Target, a Fic family protein from Gammaproteobacteria (possibly one domain of it): MSFVLAKTRFYEVYGDQLNDRQARIVSRVFAEGRKGFEDGITTRKYEAITKCPNRTASRDLSDLIAKGIIIPLPDGGRTTRYELTMVEPALPGLMRK

Starting antibody Fv, heavy chain and light chain, each numbered sequentially: VH: QVQLVQSGAEMKKPGSSVKVSCKASGGSFSSHKTDWVRQAPGQGLEWMGGIIPLIGTAKYAEKFQGRLTITADRATNTAYMELSSLRFEDTAIYYCARLGSSGKTGEYTWYWGQGTLVTVSS VL: DIVMTQSPLSLPVTPGEPASISCRSNQSLDPDLISPLLNWYLQRPGQSPQVLIYFASNRQPGVPDRFSGSGSGTDFTLKISRVEAEDVGVYYCMQLYYKPYTFGPGTKVDIK

Structure prediction before any mutation:
Amino acid sequence: MSFVLAKTRFYEVYGDQLNDRQARIVSRVFAEGRKGFEDGITTRKYEAITKCPNRTASRDLSDLIAKGIIIPLPDGGRTTRYELTMVEPALPGLMRK
Amino acid sequence: QVQLVQSGAEMKKPGSSVKVSCKASGGSFSSHKTDWVRQAPGQGLEWMGGIIPLIGTAKYAEKFQGRLTITADRATNTAYMELSSLRFEDTAIYYCARLGSSGKTGEYTWYWGQGTLVTVSS
Amino acid sequence: DIVMTQSPLSLPVTPGEPASISCRSNQSLDPDLISPLLNWYLQRPGQSPQVLIYFASNRQPGVPDRFSGSGSGTDFTLKISRVEAEDVGVYYCMQLYYKPYTFGPGTKVDIK
């Protein structure tokens, strides 16, 4: 499945739910490609990319979790990291719903 | 403003099924998660499952897996839940609820339907 | 599943006096120091639940400022600075970190 199709589907499903800061972090993860997804999102990375205070980053991230847009990565260290939810492409004949 | 309107009360016999509708008006429907929560008489609230209509795949609490089907009709902005093999303990008020934050505004709002009483009796 | 508990389960109050409700989870609701995914709802008699506080401490627009929420990790508190007659009902906390979302058992607030 191509990365372009996954990106297009992601924005189709979630794009209108993102504020400007959230859209910026999402754009950066897609621009970084496989490494961006593997590295994940932390509160620190969110602050650095969006240039917002910690309390804003914390609230924005909790909003994304509540919406199901990001999910925890498997524990590989002490800091929880989050990845974008990959949305299955709506391909004819391969997707039941 | 987002408004959730549910179908009317149902009287059902054990072993049958019930389908409850939740019609959304105002705001976007297809990209927003609709959840189902129930409350048995004199009891607390219990999350059952939810769906994002554009994704089309529902998530279910394990307790309801196999008996509960959640669907959405994007043409009518309506979510549905269907609970099969009804038992007496399924008597409850069933609510739909929607996390209604608009990312553009940054405000968080939650909307609940008015509830649908389902009574299971002989 | 994440287990939520509340204390007290029943809270008789006198109008004008403060009230406090505790909620506890068996897992942290704010890993990586995010805002805790913990909401507070009020269900008035005969009504649907309504959100009072989202993400532990943020007051929903339209909710009076006598309601406040605090806490982090596993321990959370809802406070009413001066209880009014309209505050009667059952208060629920709810976690939204992992599915299934789970509610506390509720705290019934009644006038003495």

Every structure and every binding effect described here was computed; nothing was measured.

## Mutant 1: heavy-chain K33R, light-chain S35Y

The mutant with heavy-chain K33R (CDR-H1) and light-chain S35Y (CDR-L1) was predicted to be advantageous, and both mutations were carried into the parent. Heavy-chain Lys33 had hydrogen-bonded through its side chain to the backbone of target Ala66; Arg33 only brushed Ala66 and Lys67. Light-chain Ser35 had hydrogen-bonded with target Ser58, Arg59 and Ser62. Tyr35 kept the backbone bond to Ser62 and laid its ring against Arg55, Ser58 and Arg59. Elsewhere, heavy-chain Ile52 gained contact with target Tyr14, and heavy-chain Gly103 gained a backbone hydrogen bond to Lys67. A likely reason is the larger aromatic surface that Tyr35 offered the two arginines, though the mutations were not tested apart.

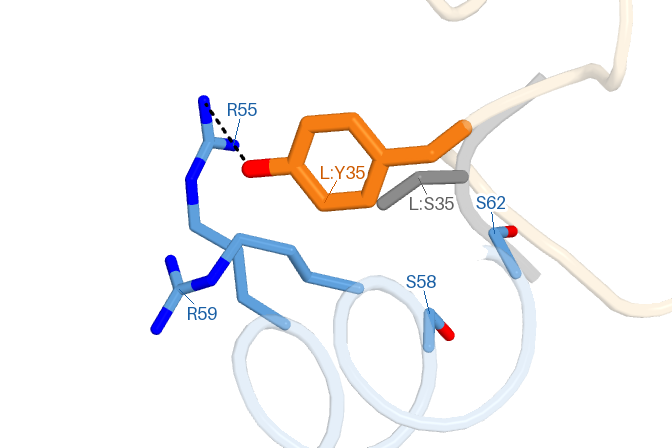
Light-chain S35Y, with the old side chain in gray, the new one in orange and target residues Arg55, Ser58, Arg59 and Ser62 in blue. Here and below, any dashes link polar atoms that lie close in one sampled model; the discussion ignores those that don't recur across predictions.

## Mutant 2: heavy-chain L54M, K104S, T105S; light-chain Y98Q

Heavy-chain L54M (CDR-H2), K104S and T105S (both CDR-H3), together with light-chain Y98Q (CDR-L3), ranked far worse than the parent, which stayed unchanged. Met54 reproduced the contacts of Leu54 with target Arg9, Glu12 and Val13, so its own contacts do not explain the drop. The other three sites lost ground. Lys104 had rested on Gln17, but Ser104 was left only grazing Asn19. Thr105 had hydrogen-bonded to Asn19, Gln22 and Asp63, and Ser105 held none of them. Light-chain Tyr98 had covered Pro72, which Gln98 left bare. Replacing an aromatic ring with a polar side chain beside a proline probably contributed.

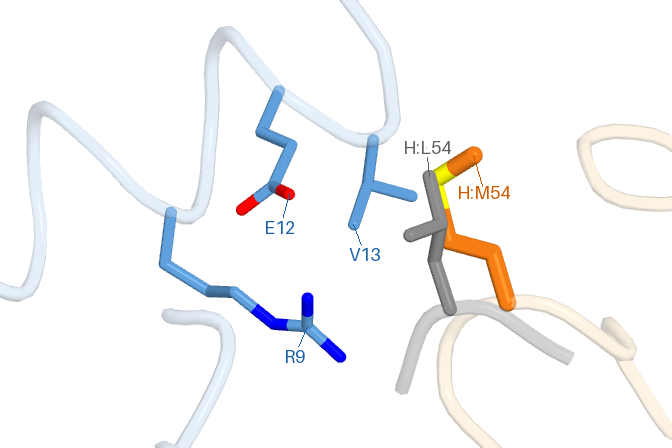
Heavy-chain L54M beside target residues Arg9, Glu12 and Val13.

## Mutant 3: heavy-chain S101F, K104N; light-chain D32E, F55P

The next mutant combined heavy-chain S101F and K104N (CDR-H3) with light-chain D32E (CDR-L1) and F55P (CDR-L2). It was predicted to be strongly damaging, and the parent was kept. In the parent, heavy-chain Ser101 hydrogen-bonded to target Asp63 and Lys67, while Lys104 lay against Gln17. Light-chain Asp32 hydrogen-bonded to Thr80, and Phe55 covered Ser62, Asp63 and Ala66. The mutant's placement on the target was too uncertain for its new contacts to be read. Losing the aromatic surface of Phe55 may have mattered, but four changes at once leave the cause open.

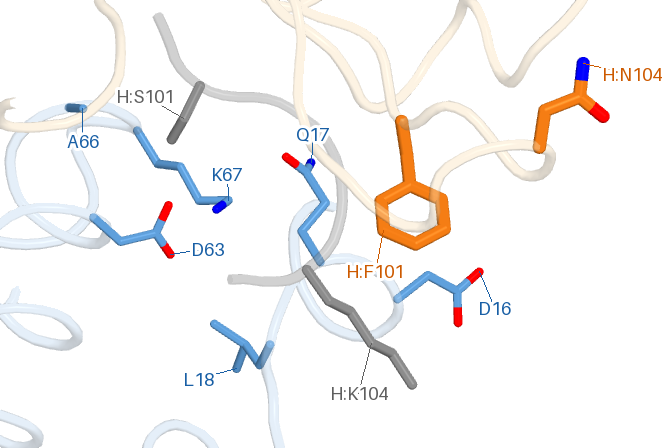
Heavy-chain S101F and K104N, with the mutant laid onto the parent's pose, near target residues Asp16, Gln17, Leu18, Asp63, Ala66 and Lys67.

## Mutant 4: heavy-chain I52V, Y108I; light-chain Y35G, Y98D

With heavy-chain I52V (CDR-H2) and Y108I (CDR-H3), plus light-chain Y35G and Y98D, predicted affinity decreased sharply; none of the four was kept. The parent's heavy-chain Ile52 touched target Tyr14, and its Tyr108 both hydrogen-bonded to and rested on Asp63. Light-chain Tyr35 covered Arg55, Ser58 and Arg59, and Tyr98 covered Pro72. No reliable placement emerged for the mutant. The plainest inference is that it gave up three tyrosines at once, and with them much of the parent's aromatic surface.

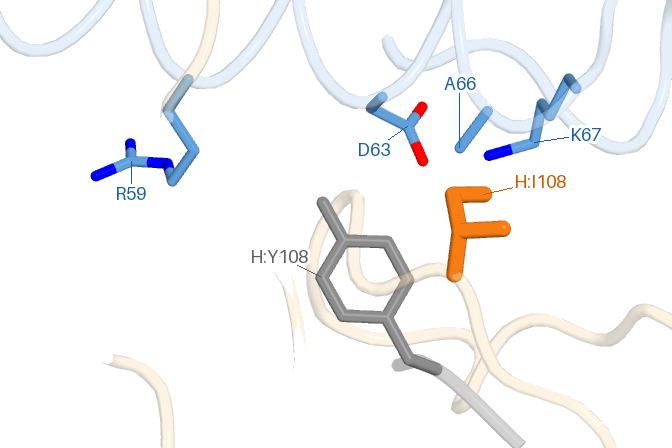
Heavy-chain Y108I, with the mutant laid onto the parent's pose, near target residues Arg59, Asp63, Ala66 and Lys67.

## Mutant 5: heavy-chain G103A; light-chain I34G, Y35S, Y97R

Heavy-chain G103A was joined by light-chain I34G and Y35S in CDR-L1 and Y97R in CDR-L3. This mutant ranked far lower than the parent, which was retained. It also sat differently on the target. Heavy-chain Ala103 lost the backbone hydrogen bond to Lys67, and light-chain Ser35 lost everything Tyr35 had held. Light-chain Ile34 had met Arg55; Gly34 merely grazed Ile65. Tyr97 had covered Ile65 and Pro72, whereas Arg97 lay loosely along the stretch from Leu73 to Thr80. A charged side chain is probably a poor substitute for a ring against Ile65 and Pro72.

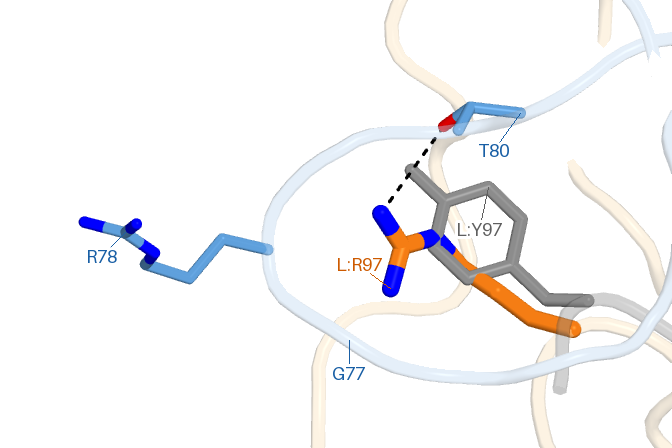
Light-chain Y97R, with the old binder laid onto the new pose, near target residues Gly77, Arg78 and Thr80.

## Mutant 6: heavy-chain Y108F; light-chain P31L, D32S, L33G

Heavy-chain Y108F and three neighboring CDR-L1 mutations, P31L, D32S and L33G, were predicted to weaken binding severely, so the parent stood. Before the change, heavy-chain Tyr108 hydrogen-bonded to target Asp63. Light-chain Pro31 made slight contact with Thr80, Asp32 hydrogen-bonded to Thr80, and Leu33 covered Ser58, Leu61 and Tyr82. The mutant's pose could not be trusted, so its contacts are unknown. Glycine has no side chain with which to replace the greasy contacts of Leu33, which may be part of the reason.

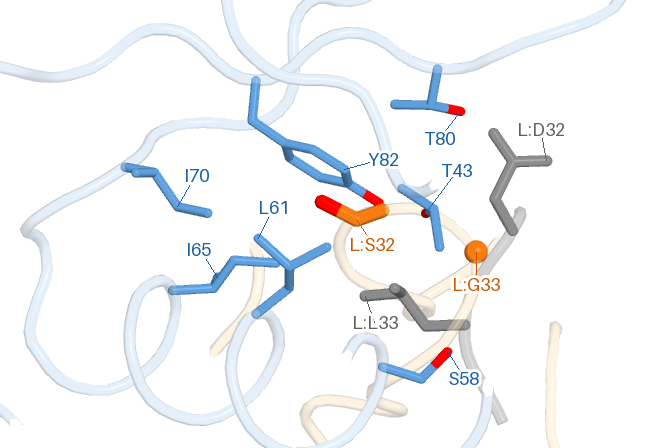
Light-chain D32S and L33G, with the mutant laid onto the parent's pose, near target residues Thr43, Ser58, Leu61, Ile65, Ile70, Thr80 and Tyr82.

## Mutant 7: heavy-chain G103A; light-chain P31L, Y35S, Y98Q

Heavy-chain G103A returned, now with light-chain P31L, Y35S and Y98Q. Predicted affinity again fell far below the parent's, and nothing was carried forward. The pose shifted. Heavy-chain Ala103 exchanged its backbone bond with Lys67 for contact with Asn19. Light-chain Leu31 gained Pro72 and Tyr82, but Gln98 lost Pro72, and Ser35 kept only the backbone bond to Ser62. Heavy-chain Ile52, Lys104 and Tyr108 also lost contacts with Tyr14, Gln17 and Asp63. The new greasy contact from Leu31 evidently did not make up for the two lost tyrosine rings.

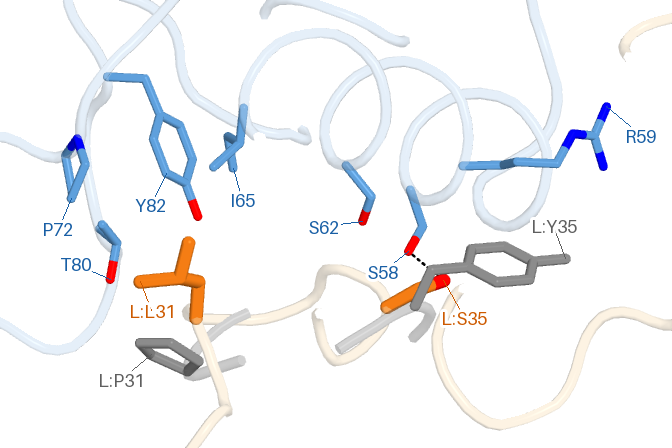
Light-chain Y35S and P31L near target residues Ser58, Arg59, Ser62, Ile65, Pro72, Thr80 and Tyr82.

## Mutant 8: heavy-chain R33G; light-chain D32S, L33F, L37K

Combining heavy-chain R33G with light-chain D32S, L33F and L37K, all in the first CDR loops, was predicted to be highly damaging. The parent did not change. Its heavy-chain Arg33 made only light contact with target Ala66 and Lys67, but light-chain Leu37 lay against Ser62, Ile65 and Ala66. Leu33 covered Ser58, Leu61 and Tyr82, and Asp32 hydrogen-bonded to Thr80. The mutant had no dependable pose to compare. Placing a positive charge at position 37, where leucine had met Ile65 and Ala66, is a plausible source of trouble.

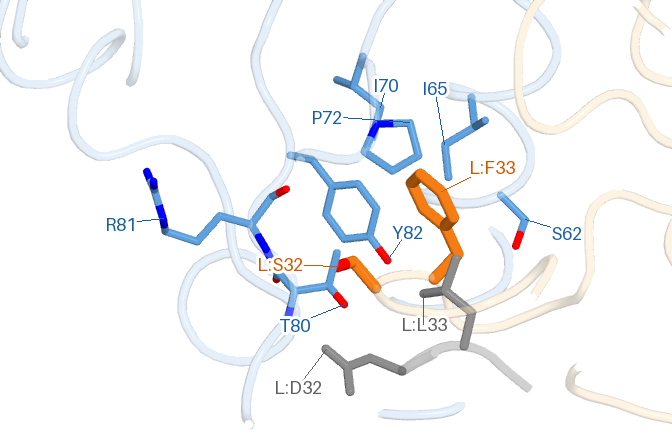
Light-chain L33F and D32S, with the mutant laid onto the parent's pose, near target residues Ser62, Ile65, Ile70, Pro72, Thr80, Arg81 and Tyr82.

## Mutant 9: heavy-chain S28P, S31G, G106D; light-chain I34A

Heavy-chain S28P and S31G (CDR-H1), G106D (CDR-H3) and light-chain I34A (CDR-L1) together ranked better than the parent, and all four were adopted. Gly31 preserved the backbone hydrogen bond to target Gln17. Pro28 only grazed Asp16, and position 106 had no lasting contact before or after. Light-chain Ile34 had touched Arg55; Ala34 instead formed a backbone hydrogen bond to Ser58. Around them, heavy-chain Arg33 regained a side-chain bond to the backbone of Ala66, and light-chain Tyr35 added a backbone bond to Ser58, while light-chain Leu33 lost Leu61 and Tyr82. The smaller Ala34 may have let the loop sit closer, but the contacts do not single out one mutation.

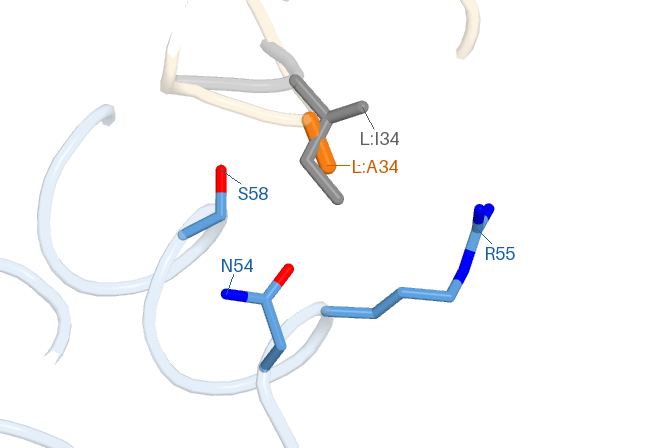
Light-chain I34A near target residues Asn54, Arg55 and Ser58.

## Mutant 10: heavy-chain G31R, I52V, G100S, Y108W

Four heavy-chain mutations, G31R, I52V, G100S and Y108W, made up this mutant. It ranked worse than the parent, though not drastically, and was set aside. Arg31 kept the backbone bond to Gln17 and added contacts with Glu12 and Val13. Trp108 spread from Asp63 onto Ala66 and Lys67. Against those gains, Val52 made only slight contact with Tyr14, Ser100 found no lasting partner, and Ser101, Lys104 and light-chain Leu96 lost contacts with Asp63, Gln17 and Ala66. Larger side chains at 31 and 108 perhaps gained their own contacts at their neighbors' expense.

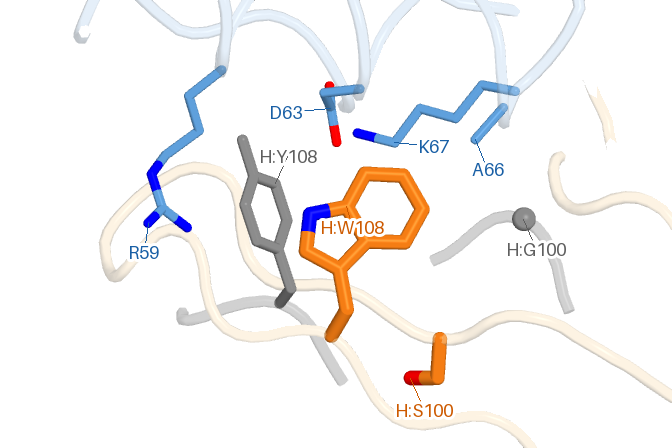
Heavy-chain Y108W and G100S near target residues Arg59, Asp63, Ala66 and Lys67.

## Mutant 11: heavy-chain P28S, G100S; light-chain D30G, L37P

Heavy-chain P28S, which restored the original serine, and G100S were combined with light-chain D30G and L37P. The mutant was predicted to strengthen binding, and all four mutations joined the parent. Ser28 grazed Asp16 just as Pro28 had. This time heavy-chain Ser100 rested against Ala66 and Lys67. Light-chain Gly30 gave up hydrogen bonds to Thr80 and Tyr82, and Pro37 kept Ser62 but lost Ile65 and Ala66. Light-chain Leu33 regained Leu61, and Phe55 exchanged Ala66 for Arg59. The added contact from Ser100 may have helped, but the balance of gains and losses does not fully explain the result.

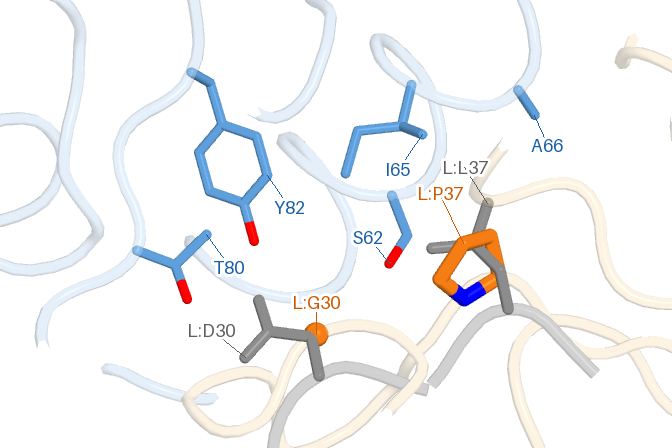
Light-chain L37P and D30G near target residues Ser62, Ile65, Ala66, Thr80 and Tyr82.

## Mutant 12: heavy-chain I52W; light-chain D32N, L33T, Y98F

Heavy-chain I52W, with light-chain D32N, L33T and Y98F, ranked far worse, leaving the parent in place. The parent's heavy-chain Ile52 touched target Tyr14. Light-chain Leu33 covered Ser58 and Leu61, Tyr98 covered Pro72, and Asp32 now made only faint contact with Thr43 and Thr80. The mutant could not be placed with confidence. Threonine is smaller and more polar than leucine, so a weaker hold on Leu61 is one possible cause; the bulk of Trp52 is another.

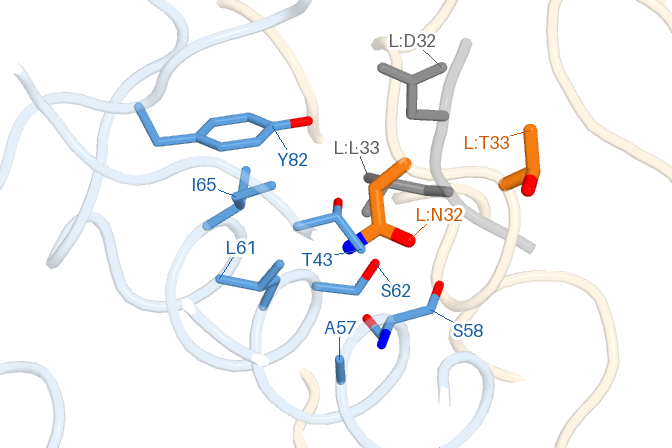
Light-chain D32N and L33T, with the mutant laid onto the parent's pose, near target residues Thr43, Ala57, Ser58, Leu61, Ser62, Ile65 and Tyr82.

## Mutant 13: heavy-chain G31S, G103L, K104R; light-chain L96D

For heavy-chain G31S, G103L and K104R with light-chain L96D, the predicted effect was severely damaging, and the parent was kept. There, Gly31 and Gly103 made backbone hydrogen bonds to target Gln17 and Lys67, Lys104 rested on Leu18, and light-chain Leu96 met Ala66. No trustworthy pose was found for the mutant. Ser31 had made the same bond to Gln17 in earlier parents, so it is a less obvious suspect. Putting a charged aspartate where leucine met Ala66 is a likelier one.

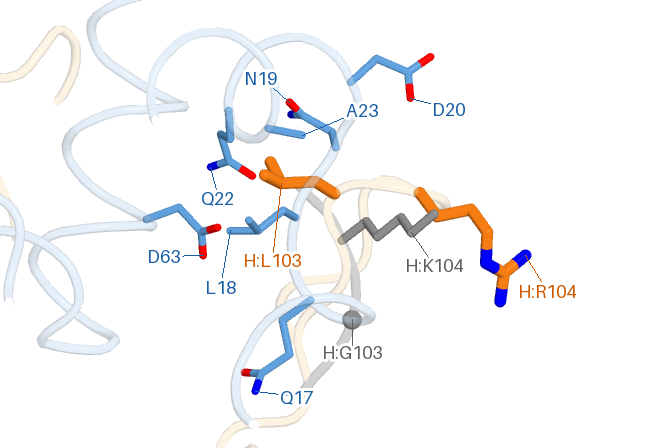
Heavy-chain K104R and G103L, with the mutant laid onto the parent's pose, near target residues Gln17, Leu18, Asn19, Asp20, Gln22, Ala23 and Asp63.

## Mutant 14: heavy-chain S101H; light-chain L33I, P36M, Y101F

Heavy-chain S101H and light-chain L33I, P36M and Y101F were predicted, as a group, to weaken binding greatly. None was kept. Several local contacts actually grew: His101 hydrogen-bonded to and rested on Lys67, and light-chain Ile33 held Ser58 and Leu61 while adding Tyr82. Met36 grazed Ser62 as Pro36 had, and Phe101 lost only faint contacts. However, heavy-chain Ser100 lost Ala66, and Gly103 lost its backbone bond to Lys67. The bulkier His101 may have disturbed these neighbors, but the contacts hardly account for so large a drop.

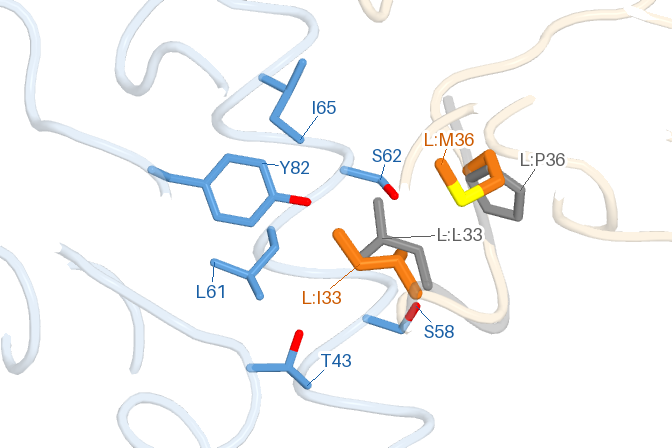
Light-chain L33I and P36M near target residues Thr43, Ser58, Leu61, Ser62, Ile65 and Tyr82.

## Mutant 15: heavy-chain K104N; light-chain D32Y, L96F, Y98F

The last mutant, carrying heavy-chain K104N and light-chain D32Y, L96F and Y98F, ranked far lower than the parent. Light-chain Tyr32 gained a side-chain hydrogen bond to the backbone of Arg78, while Phe96 and Phe98 kept their contacts with Ala66 and Pro72. Heavy-chain Asp106 even formed a salt bridge with Arg59. Yet Asn104 lost Leu18, Ser100 lost Ala66 and Lys67, and Gly103 lost its bond to Lys67. The shorter Asn104 may have loosened this part of CDR-H3, although the gains elsewhere leave the size of the drop partly unexplained.

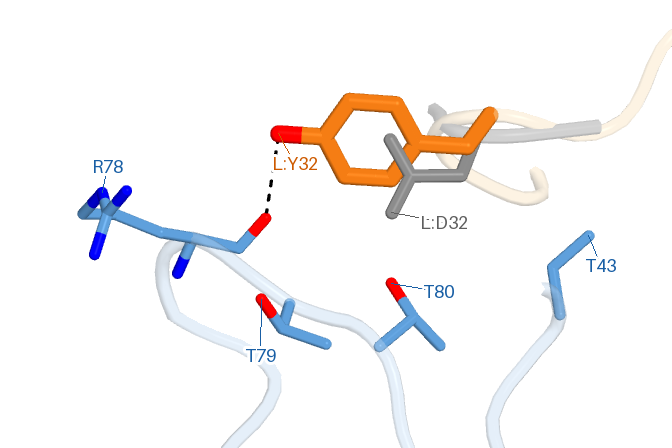
Light-chain D32Y near target residues Thr43, Arg78, Thr79 and Thr80.

## Final design

Mutant 11 remained the overall best, and ranked far better than the starting antibody.

Final heavy chain and light chain: VH: QVQLVQSGAEMKKPGSSVKVSCKASGGSFSGHRTDWVRQAPGQGLEWMGGIIPLIGTAKYAEKFQGRLTITADRATNTAYMELSSLRFEDTAIYYCARLSSSGKTDEYTWYWGQGTLVTVSS VL: DIVMTQSPLSLPVTPGEPASISCRSNQSLGPDLAYPPLNWYLQRPGQSPQVLIYFASNRQPGVPDRFSGSGSGTDFTLKISRVEAEDVGVYYCMQLYYKPYTFGPGTKVDIK

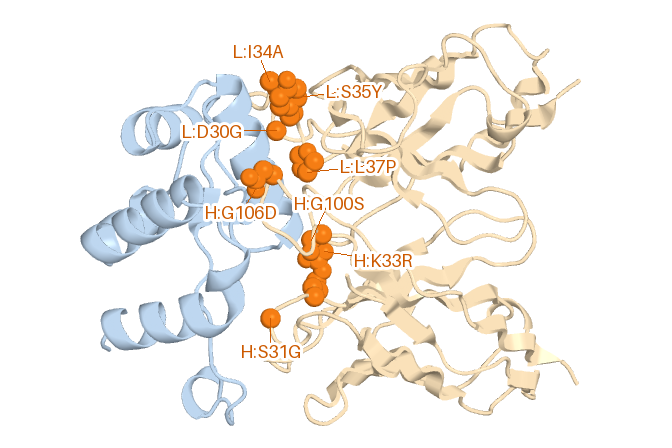
The whole final complex, with the target in pale blue, the binder in pale orange and the side chains that differ from the start as orange spheres.

## What this target wants from a binder

The predictions favored an aromatic light-chain surface: Tyr35 against target Arg55, Ser58 and Arg59, Tyr97 against Ile65, Pro72 and Tyr82, and Tyr98 against Pro72. Small or charged replacements there always appeared in mutants that ranked far worse. Phe98 kept its contact, so its own effect is unresolved. Leucine was the favored choice at light-chain 33 and 96, while alanine at 34 and proline at 37 were accepted.

On the heavy chain, they favored Ile52 near Tyr14, Tyr108 on Asp63, Lys104 near Leu18, and Gly103, whose backbone bond to Lys67 was missing from several low-ranking mutants. Arg33 and Gly31 also belonged to the best design. The advice is to avoid charge where the light chain meets Ile65, Pro72 and Ala66, and to be wary of bulk at heavy-chain 101 and 103. Because mutations were always tested in groups, each of these preferences is a lead rather than an isolated effect.